The starting design is an antibody Fv set against a VOC domain-containing protein from Paenibacillus. Its structure, like every structure and outcome that follows, is computed rather than measured in an assay.

Target sequence: MMFDATEKWPDTPSFLRLYMEDGDAVFKQALQAGATAVTPMTKLAFGERVGRVRDPLGNIWWIHQRLEEIDCEEMSKRAAQKEYIEAMKYVLKLR

Starting design: VH: EVQLVQSGAEVKKPGESLKISCKGSGYTLTNDFFGWVRQMPGKGLEWMGIIDLDDSDTRYSPSFQGQVTISADKSISTAYLQWSSLKASDTAMYYCARFDIQVIDEIFWGQGTLVTVSS VL: DIVMTQSPDSLAVSLGERATINCKSSQSVLDIHLHLNWLAWYQQKPGQPPKLLIYWGSILDSGVPDRFSGSGSGTDFTLTISSLQAEDVAVYYCQQSFRLPWTFGQGTKVEIK

Predicted structure:
Amino acid sequence: MMFDATEKWPDTPSFLRLYMEDGDAVFKQALQAGATAVTPMTKLAFGERVGRVRDPLGNIWWIHQRLEEIDCEEMSKRAAQKEYIEAMKYVLKLR
Amino acid sequence: EVQLVQSGAEVKKPGESLKISCKGSGYTLTNDFFGWVRQMPGKGLEWMGIIDLDDSDTRYSPSFQGQVTISADKSISTAYLQWSSLKASDTAMYYCARFDIQVIDEIFWGQGTLVTVSS
Amino acid sequence: DIVMTQSPDSLAVSLGERATINCKSSQSVLDIHLHLNWLAWYQQKPGQPPKLLIYWGSILDSGVPDRFSGSGSGTDFTLTISSLQAEDVAVYYCQQSFRLPWTFGQGTKVEIK
């Protein structure tokens, strides 16, 4: 399977619940319902925890949990920090 | 240390076939791909295509589709670029790259193979 | 295909002065799920393979001097060399990895004035 930046992941159903108060619970429920983990819930530089699961049909679901609102300046500052660079690389390597 | 070693320079005539190689070390990446980049004399860089080392799934840039064949041998961590009938316009430097398709900064470049096609 | 257009095609800069290279993509290269720009900058010296300088639009690759910086988002990006050194004479390319085929800009040649 070839990946590119936009197209080779199975198109998820268009709905992702960015309003999940407890993304870890949703992630766990998805696994119990037969999904497989792609990315465990991981804190990223833009004030969210993000995880991915693959459902039994092969669709990818993105699970977002907002932790805080941050502006573009703070987001850019965090994105340059080693901790967040490594978190992003971790998330990107999983498939 | 990750190293890519490309096969040596080639001097060919139009109509001849050619297969050049790019051999990586035994080191593997998580999402392990090879790619080929052409640089014509005095010109810029252009991606030709990329190949997934695990299953040989290949994607060509449109201008190279049908013009070359990209292949790989997973057992020796080697990628190939192949022409069935060279043209003078194929004269260029050819670079291979080995990379994690998901993590941009994990990219390694070969030294280049100069291919000269002339009568 | 996403077309990458650099400006200028060439520039001459005195040693120690600032060099600025612009890159515009025909489509946004911003990944909205991960808030990443899939944009890299490469340096190439004669007879050498390309060398990665910056990835994700603004992150310096390991070992790259901090006089190099990248900025911008979406469709407009800038590479800045704050104080040009002799070893910075090279051709610079932007490259998007957002959509296949991956594409380079046409390159910008940087020379010492």

Numbering runs sequentially along each chain, without an antibody numbering scheme. Binder residues are marked heavy or light, and unmarked residues belong to the target.

The Fv sits along a target helix bearing Met88, Lys89, Leu92 and Lys93. In CDR-H3, heavy Asp105 and heavy Glu106 form salt bridges with Lys89 and Lys93, respectively, while heavy Val103 lies against both lysines. Light Trp56 covers the helix's nonpolar side chains, and CDR-L1 reaches across to Phe46, Trp62 and Met75.

Each candidate is built on the best design so far, called the reference, and compared with it.

## Candidate 1: heavy Phe33His

Heavy Phe33, in CDR-H1, only grazes Arg95. With histidine here, computed binding goes up, and this candidate becomes the reference. The new ring lightly contacts Trp9, and light Arg99 gains a salt bridge with Asp11. A smaller, more polar ring may let the Fv settle against this target loop, though its own faint contact explains little.

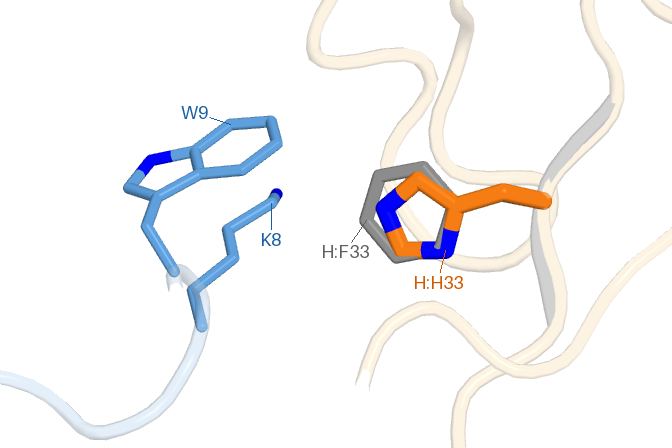
Heavy Phe33His near Lys8 and Trp9, with the old binder laid onto the new pose, the old side chain gray, the new one orange and target residues blue. Only one of the repeated predictions is pictured each time, with dashes for its possible hydrogen bonds; only those that persist from model to model count as bonds in the text.

## Candidate 2: light His35Thr + Leu36Ile

Light His35 rests against Phe46 and Met75, and light Leu36 against Met88. The pair is expected to reduce affinity and is dropped. Both new residues keep the same partners, but light Trp56 loses Leu92. Side chains that branch close to the backbone may fit this loop less well, although neither replacement can be blamed individually.

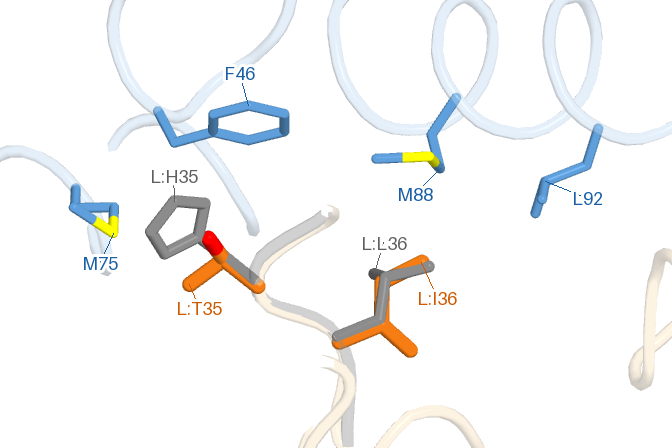
Light His35Thr + Leu36Ile with Phe46, Met75, Met88 and Leu92.

## Candidate 3: heavy Glu106Asp

Heavy Glu106 makes a salt bridge with Lys93. Shortening it is predicted to be tolerated, with no gain, so the reference stays. The aspartate scarcely reaches the lysine, while heavy Asp100 comes into contact with it. That neighboring acid may compensate, or the original bridge may contribute little.

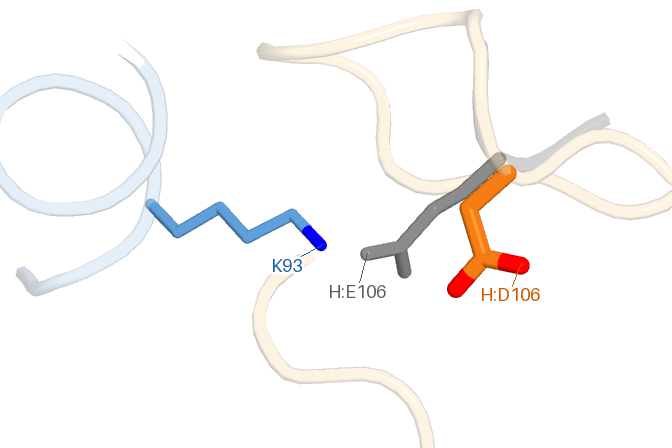
Heavy Glu106Asp beside Lys93.

## Candidate 4: heavy Asp105Glu + light Leu34Arg

Heavy Asp105 pairs with Lys89, and light Leu34 lies against Trp62. This candidate scores below the reference and is set aside. The longer acid still touches Lys89 but loses the salt bridge, which heavy Glu106 takes up. The arginine contacts Trp62 and Leu92 while bringing its positive charge close to Arg17. Altered charge pairing, repulsion or both could account for the loss.

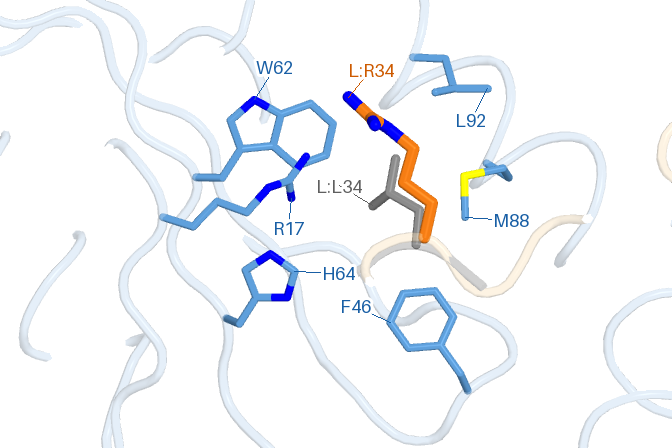
Light Leu34Arg among Arg17, Phe46, Trp62 and Leu92.

## Candidate 5: heavy Asp100His + Ile101Leu

Heavy Asp100 just brushes Lys93, and heavy Ile101 sits against Trp9. Computed binding hardly moves, and neither replacement is kept. The histidine meets Lys93 and the leucine spans Trp9 and Pro10. Heavy Asp57 gains a hydrogen bond to Trp9, but heavy Asn31 loses one to the Lys93 backbone and light Arg99 loses its salt bridge. The gains and losses plausibly cancel.

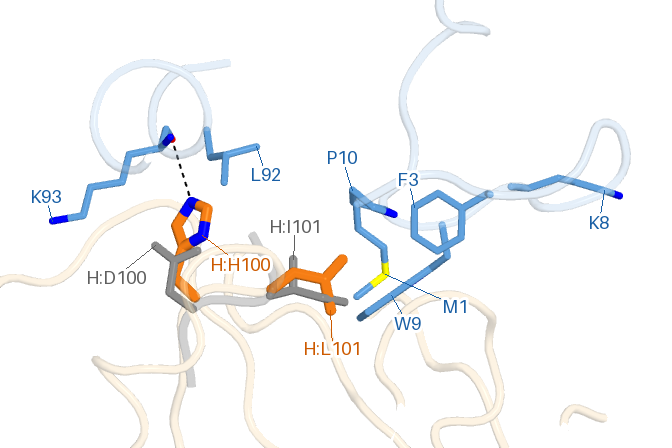
Heavy Asp100His + Ile101Leu near Trp9, Pro10 and Lys93.

## Candidate 6: light His33Phe

Light His33 lies over Arg17 and Tyr19 on a target strand and hydrogen bonds to Tyr19. Phenylalanine scores level with the reference, which is retained. It keeps both contacts without the hydrogen bond, suggesting that a flat ring supplies most of what this position contributes.

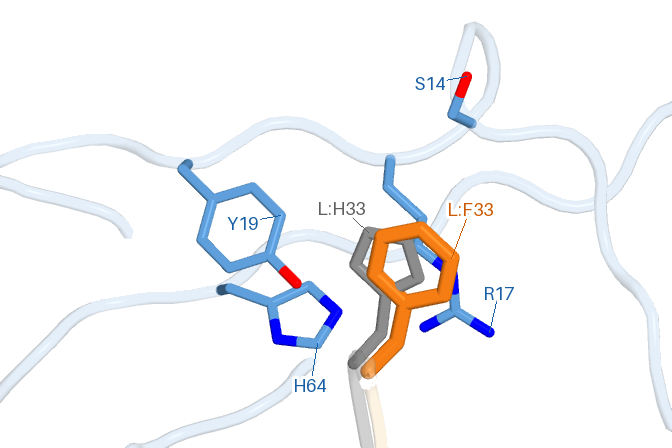
Light His33Phe against Arg17 and Tyr19.

## Candidate 7: heavy Gln102His + light Trp38Tyr

Heavy Gln102 hydrogen bonds to the backbone of Glu7 and Lys8 and touches Leu92. Light Trp38 contacts Pro10 and Leu92. Together, the replacements are expected to enhance affinity, and both enter the new reference.

The histidine keeps the bond to Glu7, rests against Pro10 and Arg95, and hydrogen bonds to Arg95. The smaller tyrosine only skims Leu92. Heavy Asp57 and heavy Ile101 gain contacts with Trp9 and Pro10, respectively, while the light Arg99 salt bridge disappears. A ring that both packs and hydrogen bonds may tie the two target segments together, or the tyrosine may make room for the loop. The credit cannot be divided.

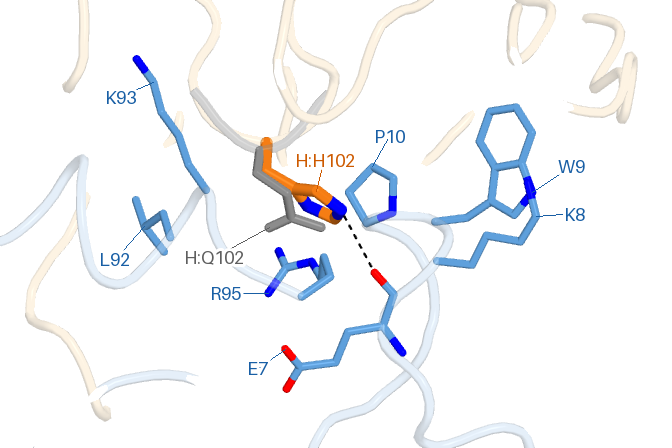
Heavy Gln102His among Glu7, Lys8, Pro10 and Arg95.

## Candidate 8: light Leu34Phe + Leu36Glu

Light Leu34 nestles among Phe46, Trp62 and Met88, and light Leu36 also leans on Met88. Computed binding goes down sharply, and the pair is discarded. The phenylalanine reaches further nonpolar residues, including Leu44 and Val91, while the glutamate makes only glancing contact with Ala79 and Met88. The pose shifts, and heavy His33, heavy Ile50 and heavy Asp57 lose interactions with Trp9. Extra bulk or a charge beside methionine may displace the Fv, so a richer local contact can accompany a poorer interface.

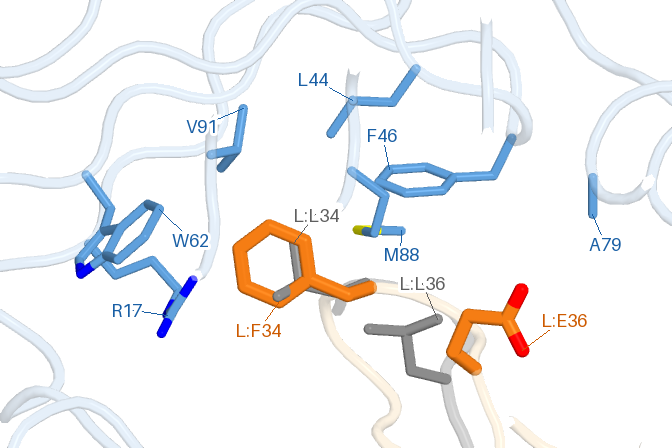
Light Leu34Phe + Leu36Glu near Phe46, Trp62, Ala79 and Met88.

## Candidate 9: heavy Arg59Asp + light Ile59Asp

Heavy Arg59 lies against Trp9, and light Ile59 against Ile85. The combination is predicted to be highly damaging and is not kept. The complex cannot be placed reliably, so its new contacts are unknown. One possible reason is that short, charged aspartates offer little surface to the two largely nonpolar partners.

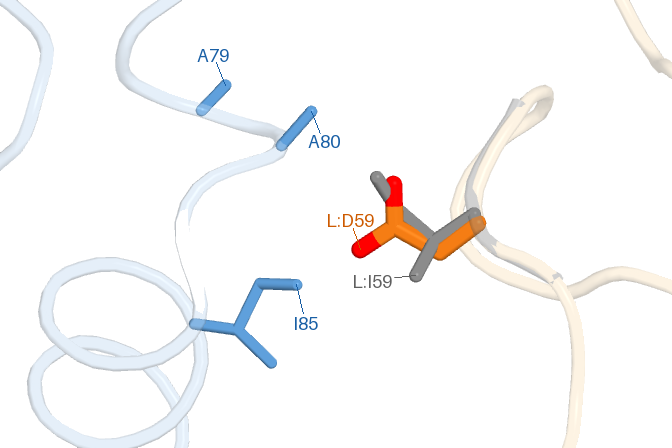
Light Ile59Asp near Ala79, Ala80 and Ile85, with the variant laid onto the earlier design's pose.

## Candidate 10: heavy Asp105Lys + light Ser97Ile

Heavy Asp105 holds its salt bridge to Lys89, whereas light Ser97 has no lasting target contact. This candidate scores far below the reference and is abandoned. The new lysine puts a positive charge beside Lys89, and the isoleucine grazes Ala5. The pose moves, costing contacts with Trp9 and the Lys93 backbone. Exchanging attraction for repulsion is a likely cause, though the isoleucine may contribute.

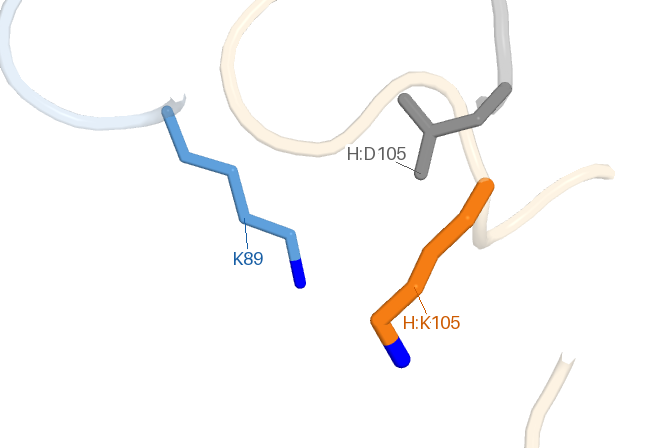
Heavy Asp105Lys beside Lys89.

## Candidate 11: heavy Asp57Ala

Heavy Asp57 touches Lys8 and Trp9, with a salt bridge to the first and a hydrogen bond to the second. Alanine leaves predicted affinity about the same, and the reference stands. Only faint contact remains, but heavy Arg59 gains a salt bridge with Asp11. That gain, along with heavy Asp52 and heavy Asp55, which also pair with Lys8 in the reference, may make this acid dispensable.

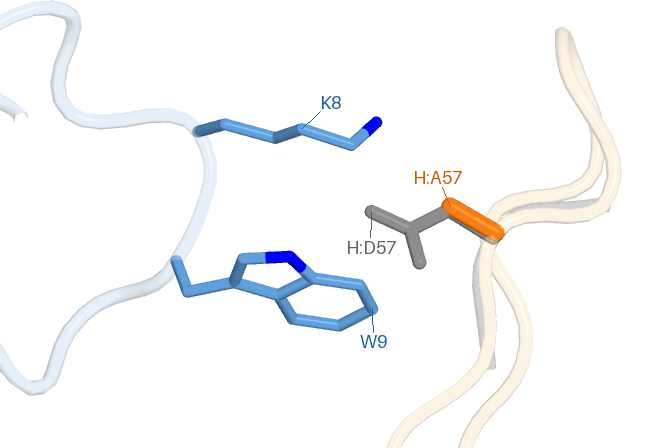
Heavy Asp57Ala near Lys8 and Trp9.

## Candidate 12: heavy Asp105Ala

Here heavy Asp105, the partner of Lys89, is replaced alone. The change is expected to hurt greatly and is not carried forward. Alanine makes no persistent contact. Other CDR-H3 residues find new partners, but heavy Ile101 loses Trp9 and Pro10, and heavy Asn31 loses its bond to the Lys93 backbone. This single replacement shows the aspartate's importance in the predictions, probably because its salt bridge also positions the loop.

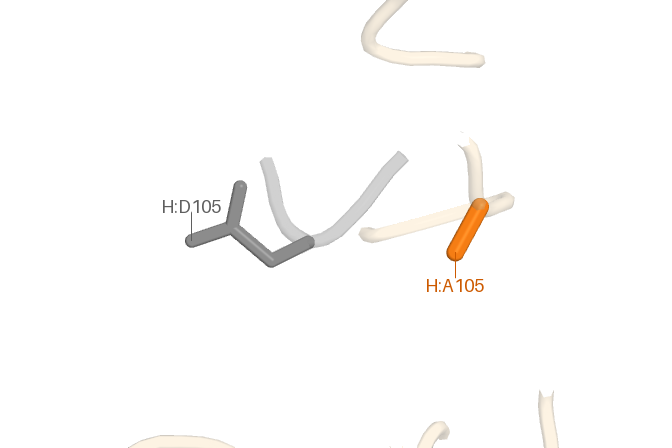
Heavy Asp105Ala, with the old binder laid onto the new pose and no target residue close enough to draw.

## Candidate 13: light Asp61Asn

Light Asp61, in CDR-L2, has no regular contact with the target. Removing its charge is predicted to be neutral, so the reference is unchanged. Asparagine also stays clear of the target, which probably explains the indifference.

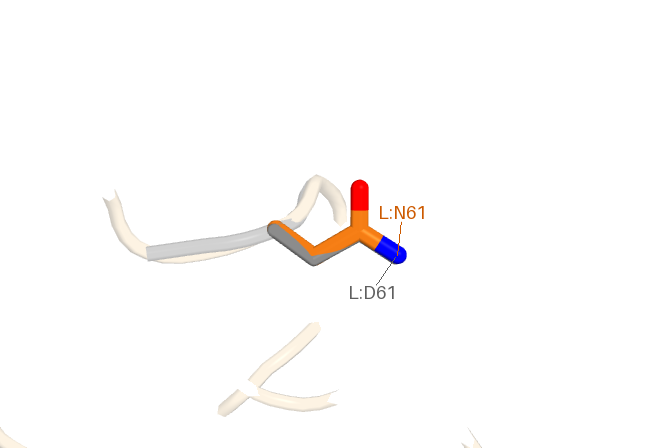
Light Asp61Asn, with no target residue near enough to show.

## Candidate 14: heavy Thr30Ser + light Ser97Met

Heavy Thr30 rests on Lys93, while light Ser97 has no stable partner. The pair scores about even with the reference and is not adopted. Serine, lacking threonine's methyl group, keeps only a trace of the contact, and methionine finds none. Both positions appear peripheral in this pose.

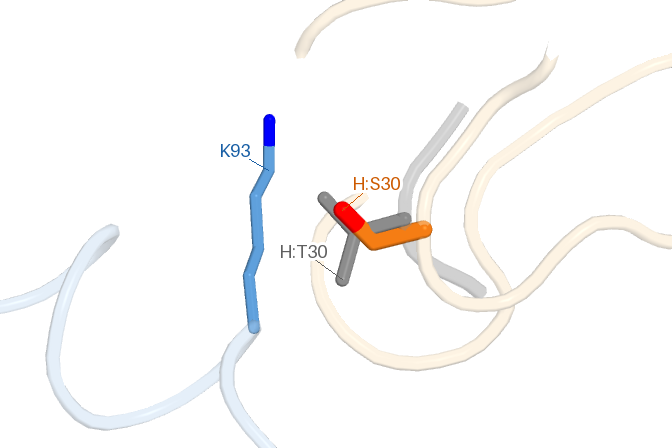
Heavy Thr30Ser beside Lys93.

## Candidate 15: heavy Val103Thr + Asp105Thr

Heavy Val103 fits against Lys89, Leu92 and Lys93, next to the salt bridge from heavy Asp105 to Lys89. With two threonines, computed binding goes down, and the reference is kept. Heavy Thr103 only brushes Lys89, heavy Thr105 has no sustained contact, and heavy Ile101 again loses Trp9 and Pro10. The missing acid could suffice to explain this, so the cost of making the valine polar remains uncertain.

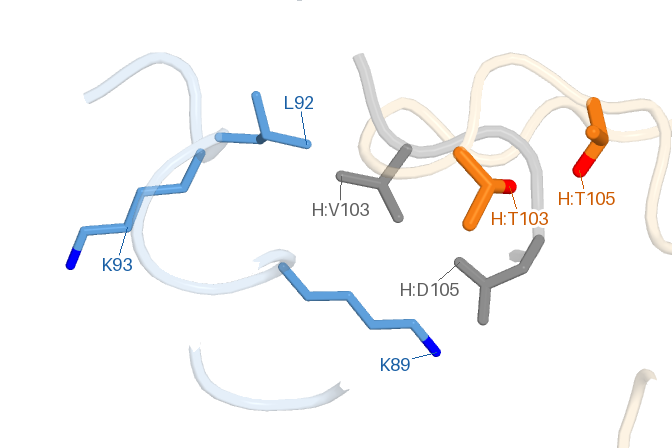
Heavy Val103Thr + Asp105Thr near Lys89, Leu92 and Lys93.

## Candidate 16: light Arg99Gly

Light Arg99 now makes only marginal contact with Asp11. Removing the side chain is predicted to be tolerated, without benefit, and the arginine stays. Glycine is similarly marginal. With the earlier salt bridge already gone, there seems little to lose.

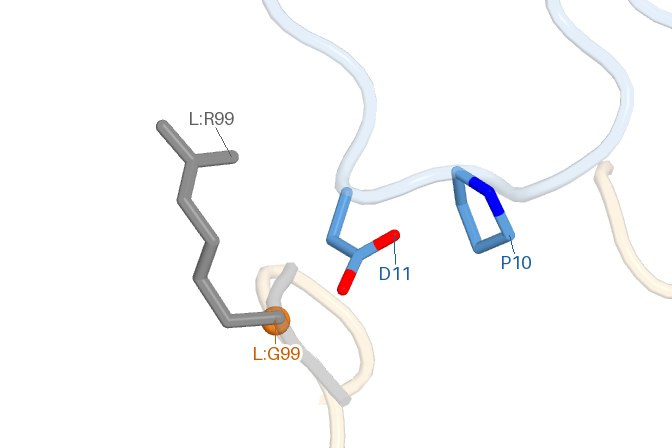
Light Arg99Gly near Pro10 and Asp11.

## Candidate 17: light His33Tyr

Light His33 covers Arg17 and Tyr19, with a hydrogen bond to the latter. Tyrosine is expected neither to help nor to hurt, so histidine remains. The new ring keeps both contacts but not the bond, and light Trp56 gains contact with Ile85. As with phenylalanine, an aromatic face appears sufficient.

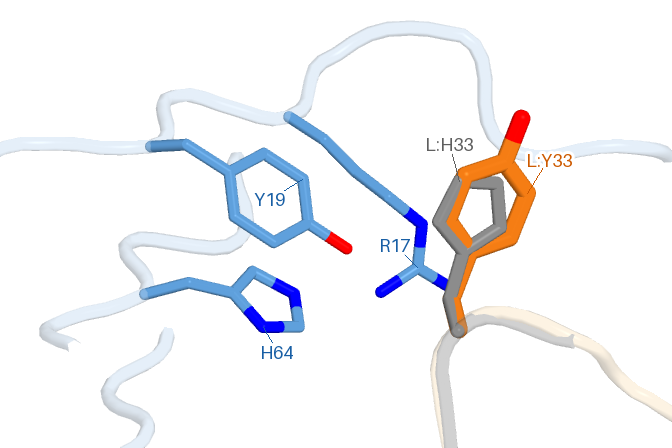
Light His33Tyr against Arg17 and Tyr19.

## The resulting design

The best design is candidate 7, carrying heavy Phe33His + Gln102His and light Trp38Tyr. It scores far above the starting design, and its interface is modelled with confidence.

Final design: VH: EVQLVQSGAEVKKPGESLKISCKGSGYTLTNDHFGWVRQMPGKGLEWMGIIDLDDSDTRYSPSFQGQVTISADKSISTAYLQWSSLKASDTAMYYCARFDIHVIDEIFWGQGTLVTVSS VL: DIVMTQSPDSLAVSLGERATINCKSSQSVLDIHLHLNYLAWYQQKPGQPPKLLIYWGSILDSGVPDRFSGSGSGTDFTLTISSLQAEDVAVYYCQQSFRLPWTFGQGTKVEIK

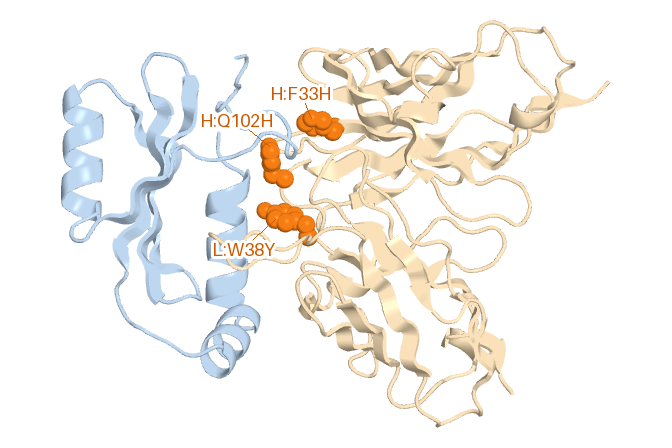
The whole final complex, with the target pale blue, the binder pale orange and the side chains that differ from the start as orange spheres.

## What this target wants

The predictions favor a binder that holds both the Met88 to Lys93 helix and the Glu7 to Asp11 loop. On the helix, the clearest preference is aspartate at heavy 105, opposite Lys89. Every candidate that replaces it fares worse, even with glutamate, although only alanine is tested alone. Heavy Val103 and light Trp56 supply the surrounding nonpolar contact.

At the loop, the predictions favor histidine at heavy 33, beside Trp9, and histidine at heavy 102 in combination with tyrosine at light 38. In CDR-L1, they favor keeping light Leu34, light His35 and light Leu36 against the Phe46, Trp62, Met75 and Met88 patch, with the caveat that these positions change only in pairs. Light 33 accepts any of the three rings examined, and the salt bridges from heavy Asp57 and heavy Glu106 each appear expendable.

The changes to avoid, as far as paired replacements can show, are positive charge near Lys89 or Arg17, extra bulk or charge in the CDR-L1 nonpolar patch, and aspartates together at heavy 59 and light 59. Contacts gained locally are not expected to help if the Fv loses its hold on Trp9.